# Fitting a nanobody to a bacterial four-helix bundle

A loop bearing proline, phenylalanine and histidine rings lies beside positively charged lysine and arginine side chains. This site, on a bacterial four-helix bundle protein, poses a mixed problem: a binder has to cover the rings while accommodating the charged and polar groups around them. All structures and binding effects here are computed predictions, with no experimental measurements behind them.

Target: MSINSYKDLKVWQRSMELVEEIYKLTAKMPKSETYGLSIQMRRAAISIPSNIAEGYRRQSQGAYHQFLLIANGSAAELETQLELVKRLPHTFHLDTTKANELLLEVLKMLNVLIRKVQGRK

Starting nanobody: QLQLVESGGGLVQAGGSLRLSCTASGSIIVSGWFRQGPGKEREFVASIVTSSGIIYYVDSVKGRFTISRDNAKNTLYLQMNSLKSEDTAVYYCAARALDDTDDTVHWGKGTRVTVSS

Predicted starting complex, target first:
């Protein structure tokens, strides 16, 4: 059994790409957001793959499910923050397309994985 | 597709005034002005959120430029006072549509402003 099996998860791989994209996007934000929206988006983005990996390594169905719920909450937080980027006067011109595409993929995969781990019918 | 049409550019003496307009073909959530001077990259000038009226300016134009909207005409304005030679640029209107299905910033073709010394 490989100890790196969460790295084989598509949702983990895409969430890592999402983190990279959020760093690229937030690096373009004005200095006024360094300790505001920029740092909050980076924290939310990092939390997604981190909690997927931690839940996977706990080797308990209940623990795995709980960490996946935390990752899903962080994805929703990031989704809200990306909407703010599009609506705020000092960030609306930033290109959020790739970040939103990656986040949508991650949300869909997380929802599927959460149902699978929960045993939902 | 959202269309943005700028107008109001021209030649003006330093210290003078000019008013730019940008008419949109559809509903806007946020819009603003950018400019590109000779040999320079496009830079942010001013923006306004349609519903709340929250405004943001780049520091170099504060106190000289005023952004506003006429919602009935779906038109964005930039009142430029106390113009300087460094304000010479092509001015572009940019906006995000209310129905943001394509998740893109829409750009006008630009209107040229020349400030003579």
């Amino acid at each position: 059994m490989s100890i790196n099996s969460y790295k084989d998860l598509k949702v983990w791989q895409r969430s890592m790409e999402l983190v990279e994209e959020i760093y690229k996007l937030t690096a373009k934000m004005p200095k006024s957001e360094t300790y505001g929206l920029s740092i909050q988006m980076r924290r939310a983005a990092i939390s997604i793959p981190s909690n997927i990996a931690e839940g996977y390594r706990r080797q308990s169905q209940g623990a795995y499910h709980q960490f996946l719920l935390i990752a899903n909450g962080s994805a929703a937080e990031l989704e809200t923050q990306l909407e703010l980027v599009k609506r705020l006067p000092h960030t609306f011109h930033l290109d959020t397309t790739k970040a939103n595409e990656l986040l949508l993929e991650v949300l869909k995969m997380l929802n599927v994985l959460i149902r699978k781990v929960q045993g939902r019918k | 597709q959202l269309q943005l049409v700028e107008s109001g550019g021209g030649l003006v003496q330093a210290g003078g005034s000019l008013r730019l307009s940008c008419t949109a073909s559809g509903s806007i959530i946020v819009s603003g002005w950018f400019r590109q001077g000779p040999g320079k990259e496009r830079e942010f000038v001013a923006s306004i959120v349609t519903s709340s009226g929250i405004i943001y300016y780049v520091d170099s134009v504060k106190g000289r430029f005023t952004i506003s909207r006429d919602n009935a005409k779906n038109t964005l304005y930039l009142q430029m006072n106390s113009l300087k030679s460094e304000d010479t640029a092509v001015y572009y209107c940019a906006a995000r549509a209310l129905d943001d299905t394509d998740d893109t910033v829409h750009w006008g073709k630009g209107t040229r402003v020349t400030v003579s010394s």

Residues are numbered sequentially along each chain, without an antibody numbering scheme. Every mutation is in the binder, and each mutant is built from and compared with the running best, initially the starting nanobody.

## 1. S47E and V105I

Binder Ser47 hydrogen-bonds to the backbone of target Pro89 and touches Pro89 and Phe92, while binder Val105 meets target His93. With S47E and V105I, predicted binding worsens sharply.

No reliable pose emerges. Glutamate may be too long and charged for this nonpolar spot, although V105I could also contribute.

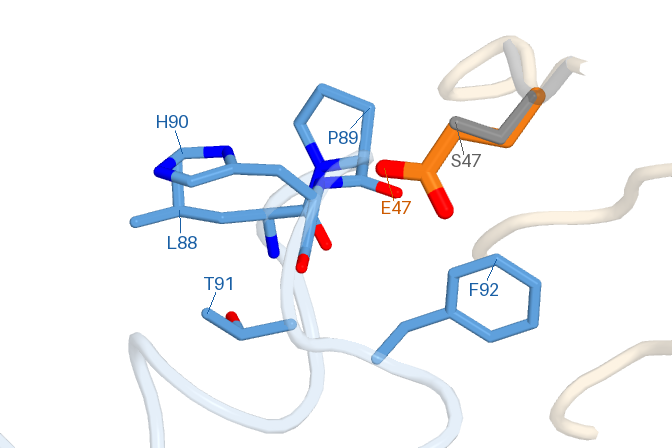
S47E is overlaid on the earlier pose, with the old side chain gray, the new one orange, and target residues including Pro89 and Phe92 blue. In every panel, a dashed line is a polar contact in that particular model; the discussion ignores those that don't recur across predictions.

## 2. V30W and D103L

Binder Val30 touches target Phe92. Binder Asp103 forms a salt bridge with target Lys86 and hydrogen-bonds to Thr96, Thr97 and Asn100. When V30W and D103L are introduced, the modelled complex is weaker.

Its geometry is uncertain. Tryptophan may crowd the loop, and leucine cannot make aspartate's side-chain bonds.

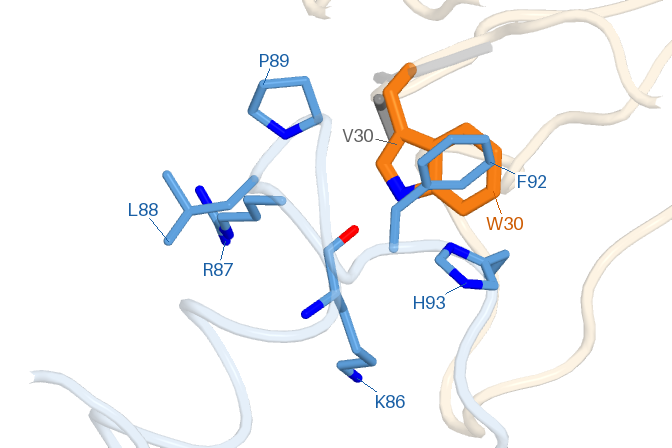
V30W is overlaid on the earlier pose near target Pro89, Phe92 and His93.

## 3. D103N

This mutation removes the charge from binder Asp103, the partner of target Lys86, while preserving its shape. The D103N mutant is expected to bind on par with the running best, which stays unchanged.

Asn103 loses the salt bridge but hydrogen-bonds to target Thr96 and Thr97, suggesting that the charge is dispensable.

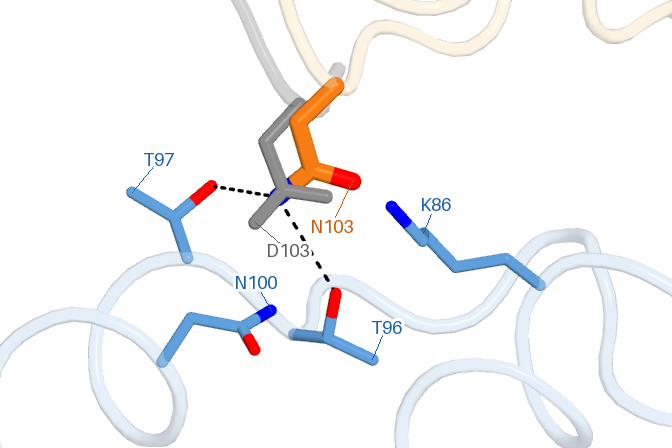
D103N is shown with target Lys86, Thr96, Thr97 and Asn100.

## 4. V30W and Y56Q

Binder Val30 rests against target Phe92, and binder Tyr56 against target Pro89 and His90. For V30W with Y56Q, computed binding falls steeply.

The new contacts cannot be assigned with confidence. Losing the tyrosine ring may compound any crowding from tryptophan.

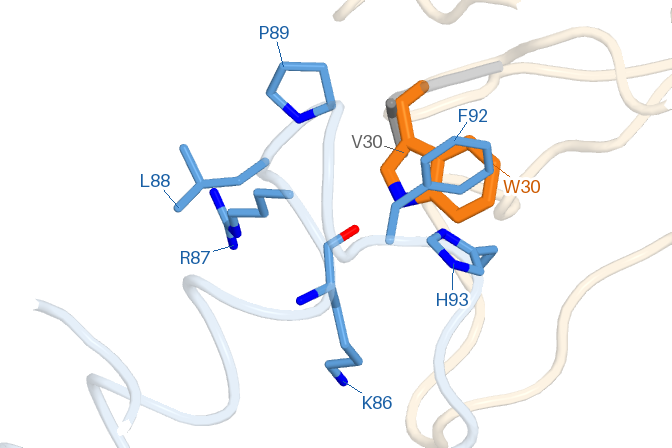
V30W is superimposed on the earlier pose beside target Pro89 and Phe92.

## 5. V49Y and Y56L

Binder Val49 and Tyr56 both contact target Pro89, and the tyrosine also reaches His90. When V49Y and Y56L are introduced, the predicted complex is much weaker.

The binder has no dependable placement. A ring gained at position 49 apparently cannot replace one lost at 56.

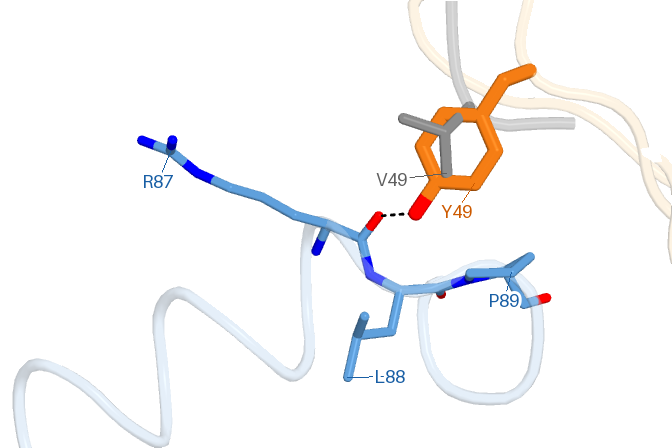
V49Y appears with target Arg87, Leu88 and Pro89.

## 6. S31D and V49Y

Binder Ser31 only grazes target Phe92, while binder Val49 lies against target Pro89. The S31D, V49Y mutant is expected to bind far more weakly than the running best.

Again the pose is unresolved. Both mutants containing Tyr49 fare badly, hinting at limited room, though neither tests it alone.

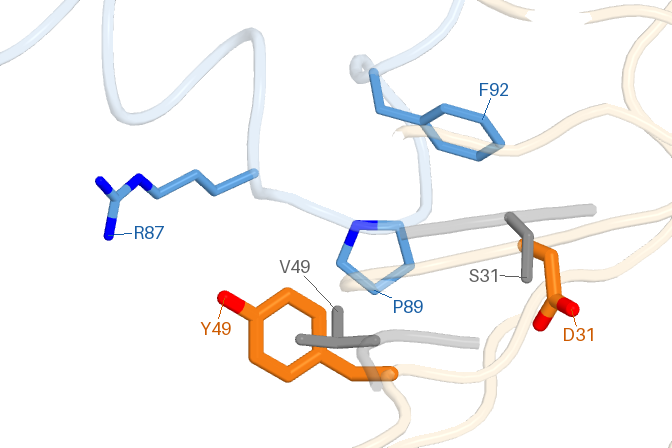
V49Y and S31D are drawn with target Arg87, Pro89 and Phe92.

## 7. A94L

Binder Ala94, whose side chain is just a methyl group, contacts target Phe92. With A94L, predicted binding improves, and this mutant becomes the running best.

The binder's Leu94 meets the same ring. Its larger hydrocarbon side chain probably fills spare space and shields more of the phenylalanine from water.

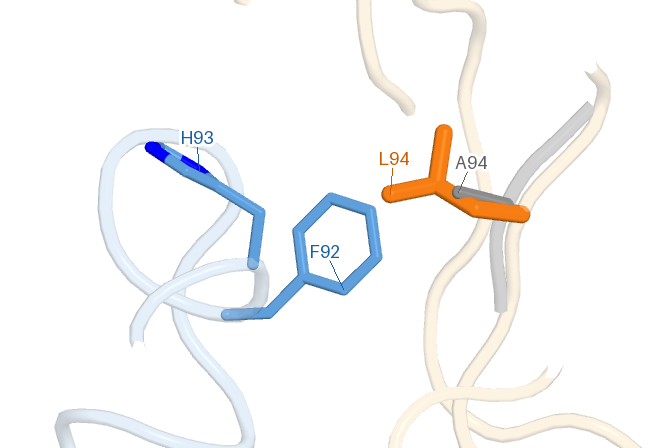
A94L is shown beside target Phe92 and His93.

## 8. S47L and L94M

Binder Ser47 hydrogen-bonds to the target's Pro89 backbone and, like binder Leu94, touches target Phe92. When S47L and L94M are introduced, the modelled complex is far weaker.

No trustworthy pose results. Leucine may overfill position 47, or flexible methionine may fit position 94 less well.

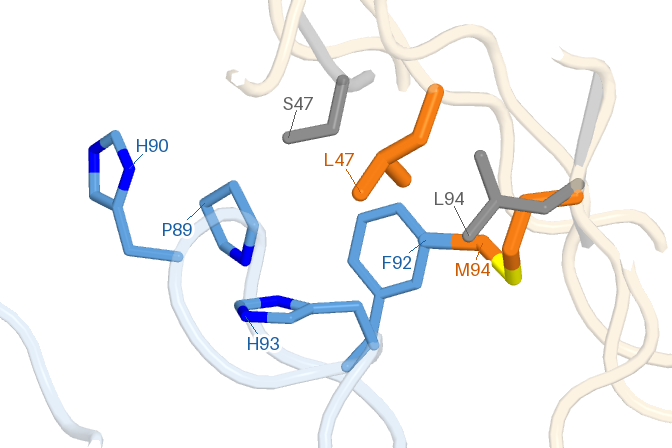
S47L and L94M appear with target Pro89, His90, Phe92 and His93.

## 9. I28V and I54W

Binder Ile28 makes no consistent target contact, and binder Ile54 just brushes target Pro89. The I28V, I54W mutant is predicted to bind more strongly than the running best, so both mutations carry forward.

Val28 still has no lasting contact, whereas Trp54 spreads across target Leu88, Pro89 and His90. Its broad ring offers a plausible explanation, but the two mutations are not tested separately.

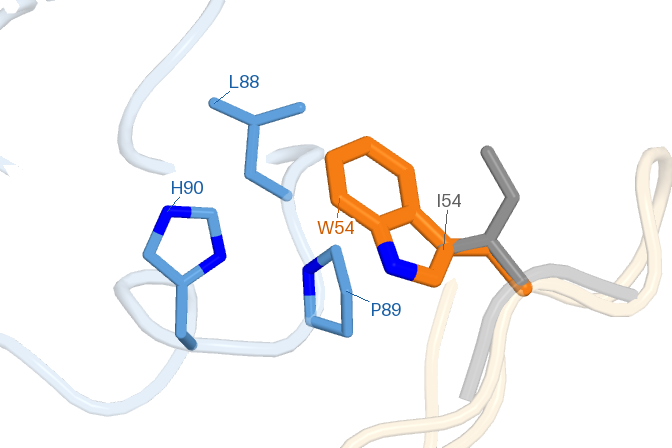
I54W is drawn with target Leu88, Pro89 and His90.

## 10. I29R and S47G

Binder Ile29 skims target Lys86 and Arg87. Binder Ser47 sits against target Pro89 and Phe92, hydrogen-bonding to the proline's backbone. With I29R and S47G, computed binding improves, giving a new running best.

Arg29 lies along target Arg87 despite their like charges, and Gly47 loses the hydrogen bond and most of its contact. Binder Phe44 now reaches target Pro89 and His90, and binder Tyr56 hydrogen-bonds to target Ser32, while binder Asp103 gives up its bonds to target Thr96, Thr97 and Asn100. The pair may let the binder settle differently around the loop.

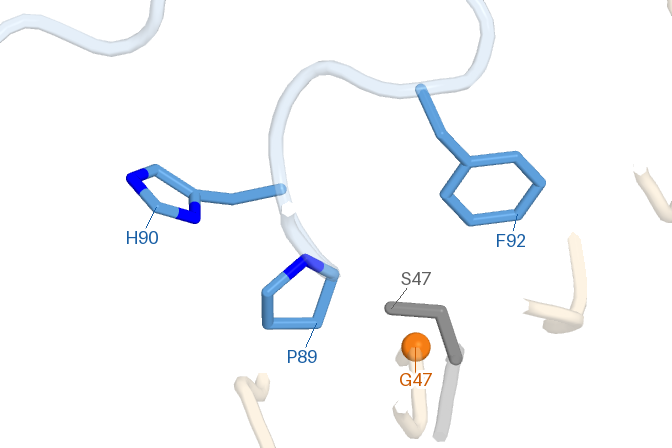
S47G is shown with target Pro89, His90 and Phe92.

## 11. Y56A and R96K

Binder Tyr56 engages target Ser32, Pro89 and His90. Binder Arg96 touches target Lys86 and Phe92 and hydrogen-bonds to the target backbone at Phe92 and Leu94. When Y56A and R96K are introduced, the predicted complex is weaker.

Ala56 retains the loop contacts but loses the bond to Ser32. Lys96 still touches Phe92 but bonds to the Lys86 backbone instead. Binder Arg29 and Trp54 also lose their packing against target Arg87 and His90, respectively. Lysine probably cannot reproduce the bonding of arginine's forked tip, though either mutation could cause the decline.

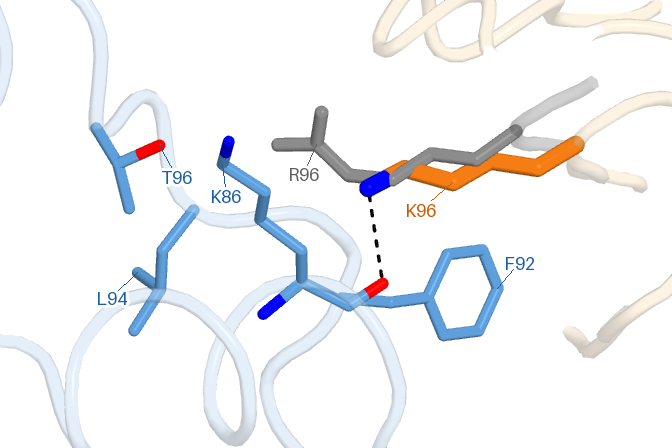
R96K appears with target Lys86, Phe92, Leu94 and Thr96.

## 12. R29Y and V105S

Binder Arg29 contacts target Arg87, and binder Val105 contacts target His93. The R29Y, V105S mutant is expected to bind more weakly than the running best.

Tyr29 keeps the Arg87 contact without the like charge, but Ser105 has no steady partner. Binder Phe44 gains target His93, and binder Leu98 gains target Lys86 and Arg87. Losing valine's nonpolar contact may outweigh these additions.

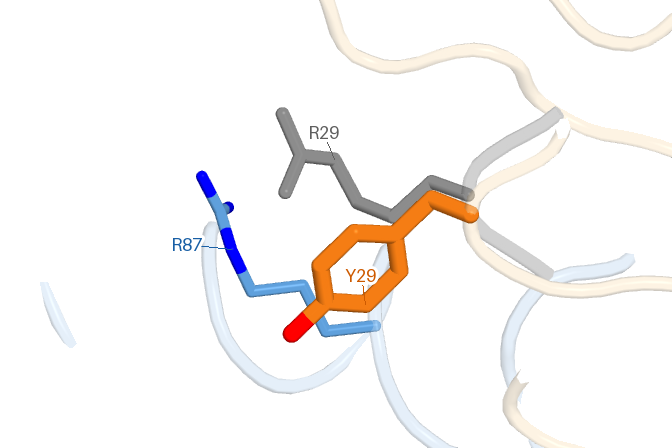
R29Y is drawn beside target Arg87.

## 13. R29Y and G32L

Binder Arg29 lies against target Arg87, while binder Gly32 scarcely reaches target Phe92. For R29Y with G32L, predicted binding worsens greatly.

The pose is unreliable. Because the other Tyr29 mutant suffers less, crowding at position 32 is a reasonable suspicion.

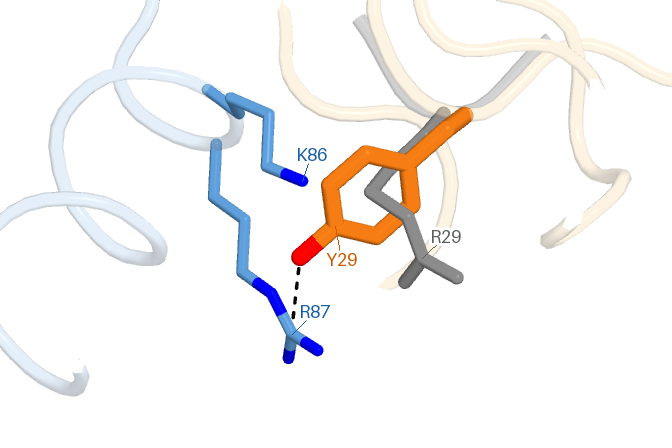
R29Y is shown with target Lys86 and Arg87.

## 14. S31G and G47Q

Binder Ser31 and Gly47 both graze target Phe92, and the glycine also skims Pro89. When S31G and G47Q are introduced, the computed complex is much weaker.

Gly31 remains marginal, while Gln47 presses against target Pro89 and Phe92. Binder Asp103 regains bonds to target Thr97 and Asn100, but binder Phe44 and Val49 lose target Pro89, and binder Arg29 no longer rests on target Arg87. Glutamine may act as a wedge, gaining contact at its neighbours' expense.

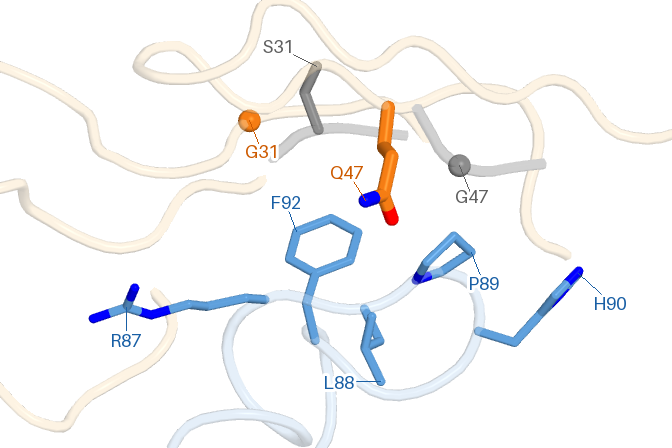
G47Q and S31G appear with target residues including Arg87, Pro89 and Phe92.

## 15. R29Q and G32N

Binder Arg29 meets target Arg87, and binder Gly32 lies just within reach of target Phe92. The R29Q, G32N mutant is predicted to bind far more weakly than the running best.

No clear pose is found. Polar and nonpolar replacements of Gly32 both accompany large losses, suggesting a need for glycine's size or backbone freedom, although position 29 changes each time too.

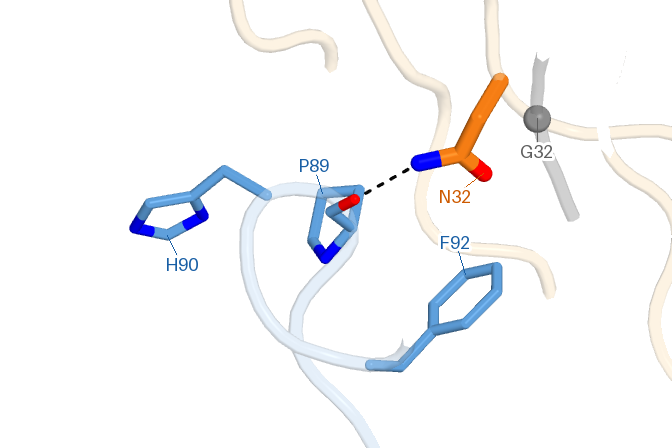
G32N is drawn with target Pro89, His90 and Phe92.

## 16. W54F

Binder Trp54 covers target Leu88, Pro89 and His90. With W54F, predicted binding holds, and the running best keeps its tryptophan.

Phe54 contacts Leu88 and Pro89 but loses His90, so a smaller aromatic ring seems sufficient.

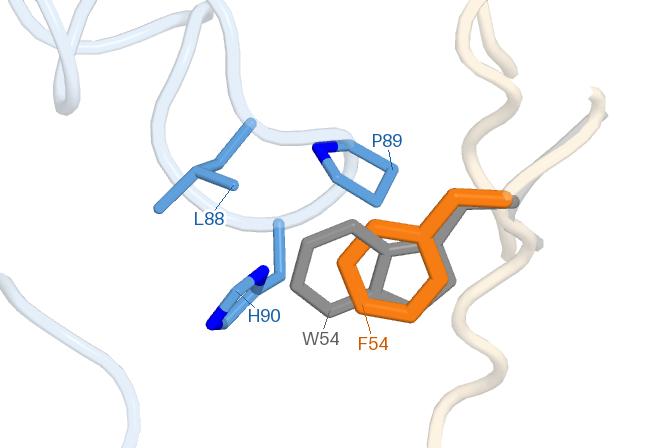
W54F is shown with target Leu88, Pro89 and His90.

## What the target wants from a binder

The best design overall combines I28V, I29R, S47G, I54W and A94L. It is predicted to bind far better than the starting nanobody, with moderate confidence in the modelled interface.

Final nanobody: QLQLVESGGGLVQAGGSLRLSCTASGSVRVSGWFRQGPGKEREFVAGIVTSSGWIYYVDSVKGRFTISRDNAKNTLYLQMNSLKSEDTAVYYCLARALDDTDDTVHWGKGTRVTVSS

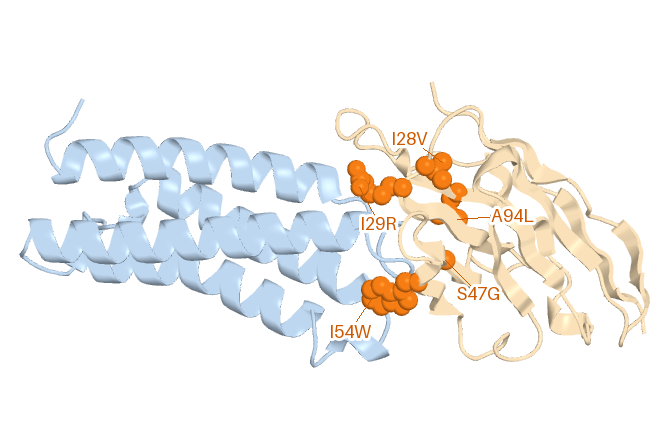
The whole final complex shows the target in pale blue, the binder in pale orange and the side chains that differ from the start as orange spheres.

The predictions favor a close, largely nonpolar fit around the target's loop from Leu88 to His93. Binder Val30 and Leu94 supply aliphatic surface for target Phe92, while binder Phe34, Leu94 and Val105 surround target His93. The binder's aromatic Phe44, Trp54 and Tyr56 cover target Pro89 and His90, with compact Val49 also meeting the proline. Phenylalanine serves about as well at position 54.

Among the binder's polar contacts, the predictions favor keeping Arg96 on the target backbone and Tyr56 on target Ser32. Charge pairing appears less important, since binder position 103 accepts asparagine and Arg29 is tolerated beside a target arginine.

The changes to avoid are inferred from paired mutations and are therefore less certain. They include large rings at binder positions 30 and 49, loss of the ring at 56, and serine at 105. The predictions also disfavor replacing Gly32 or placing anything larger than serine at 47, where glycine seems to leave room for neighbouring side chains to reach the loop.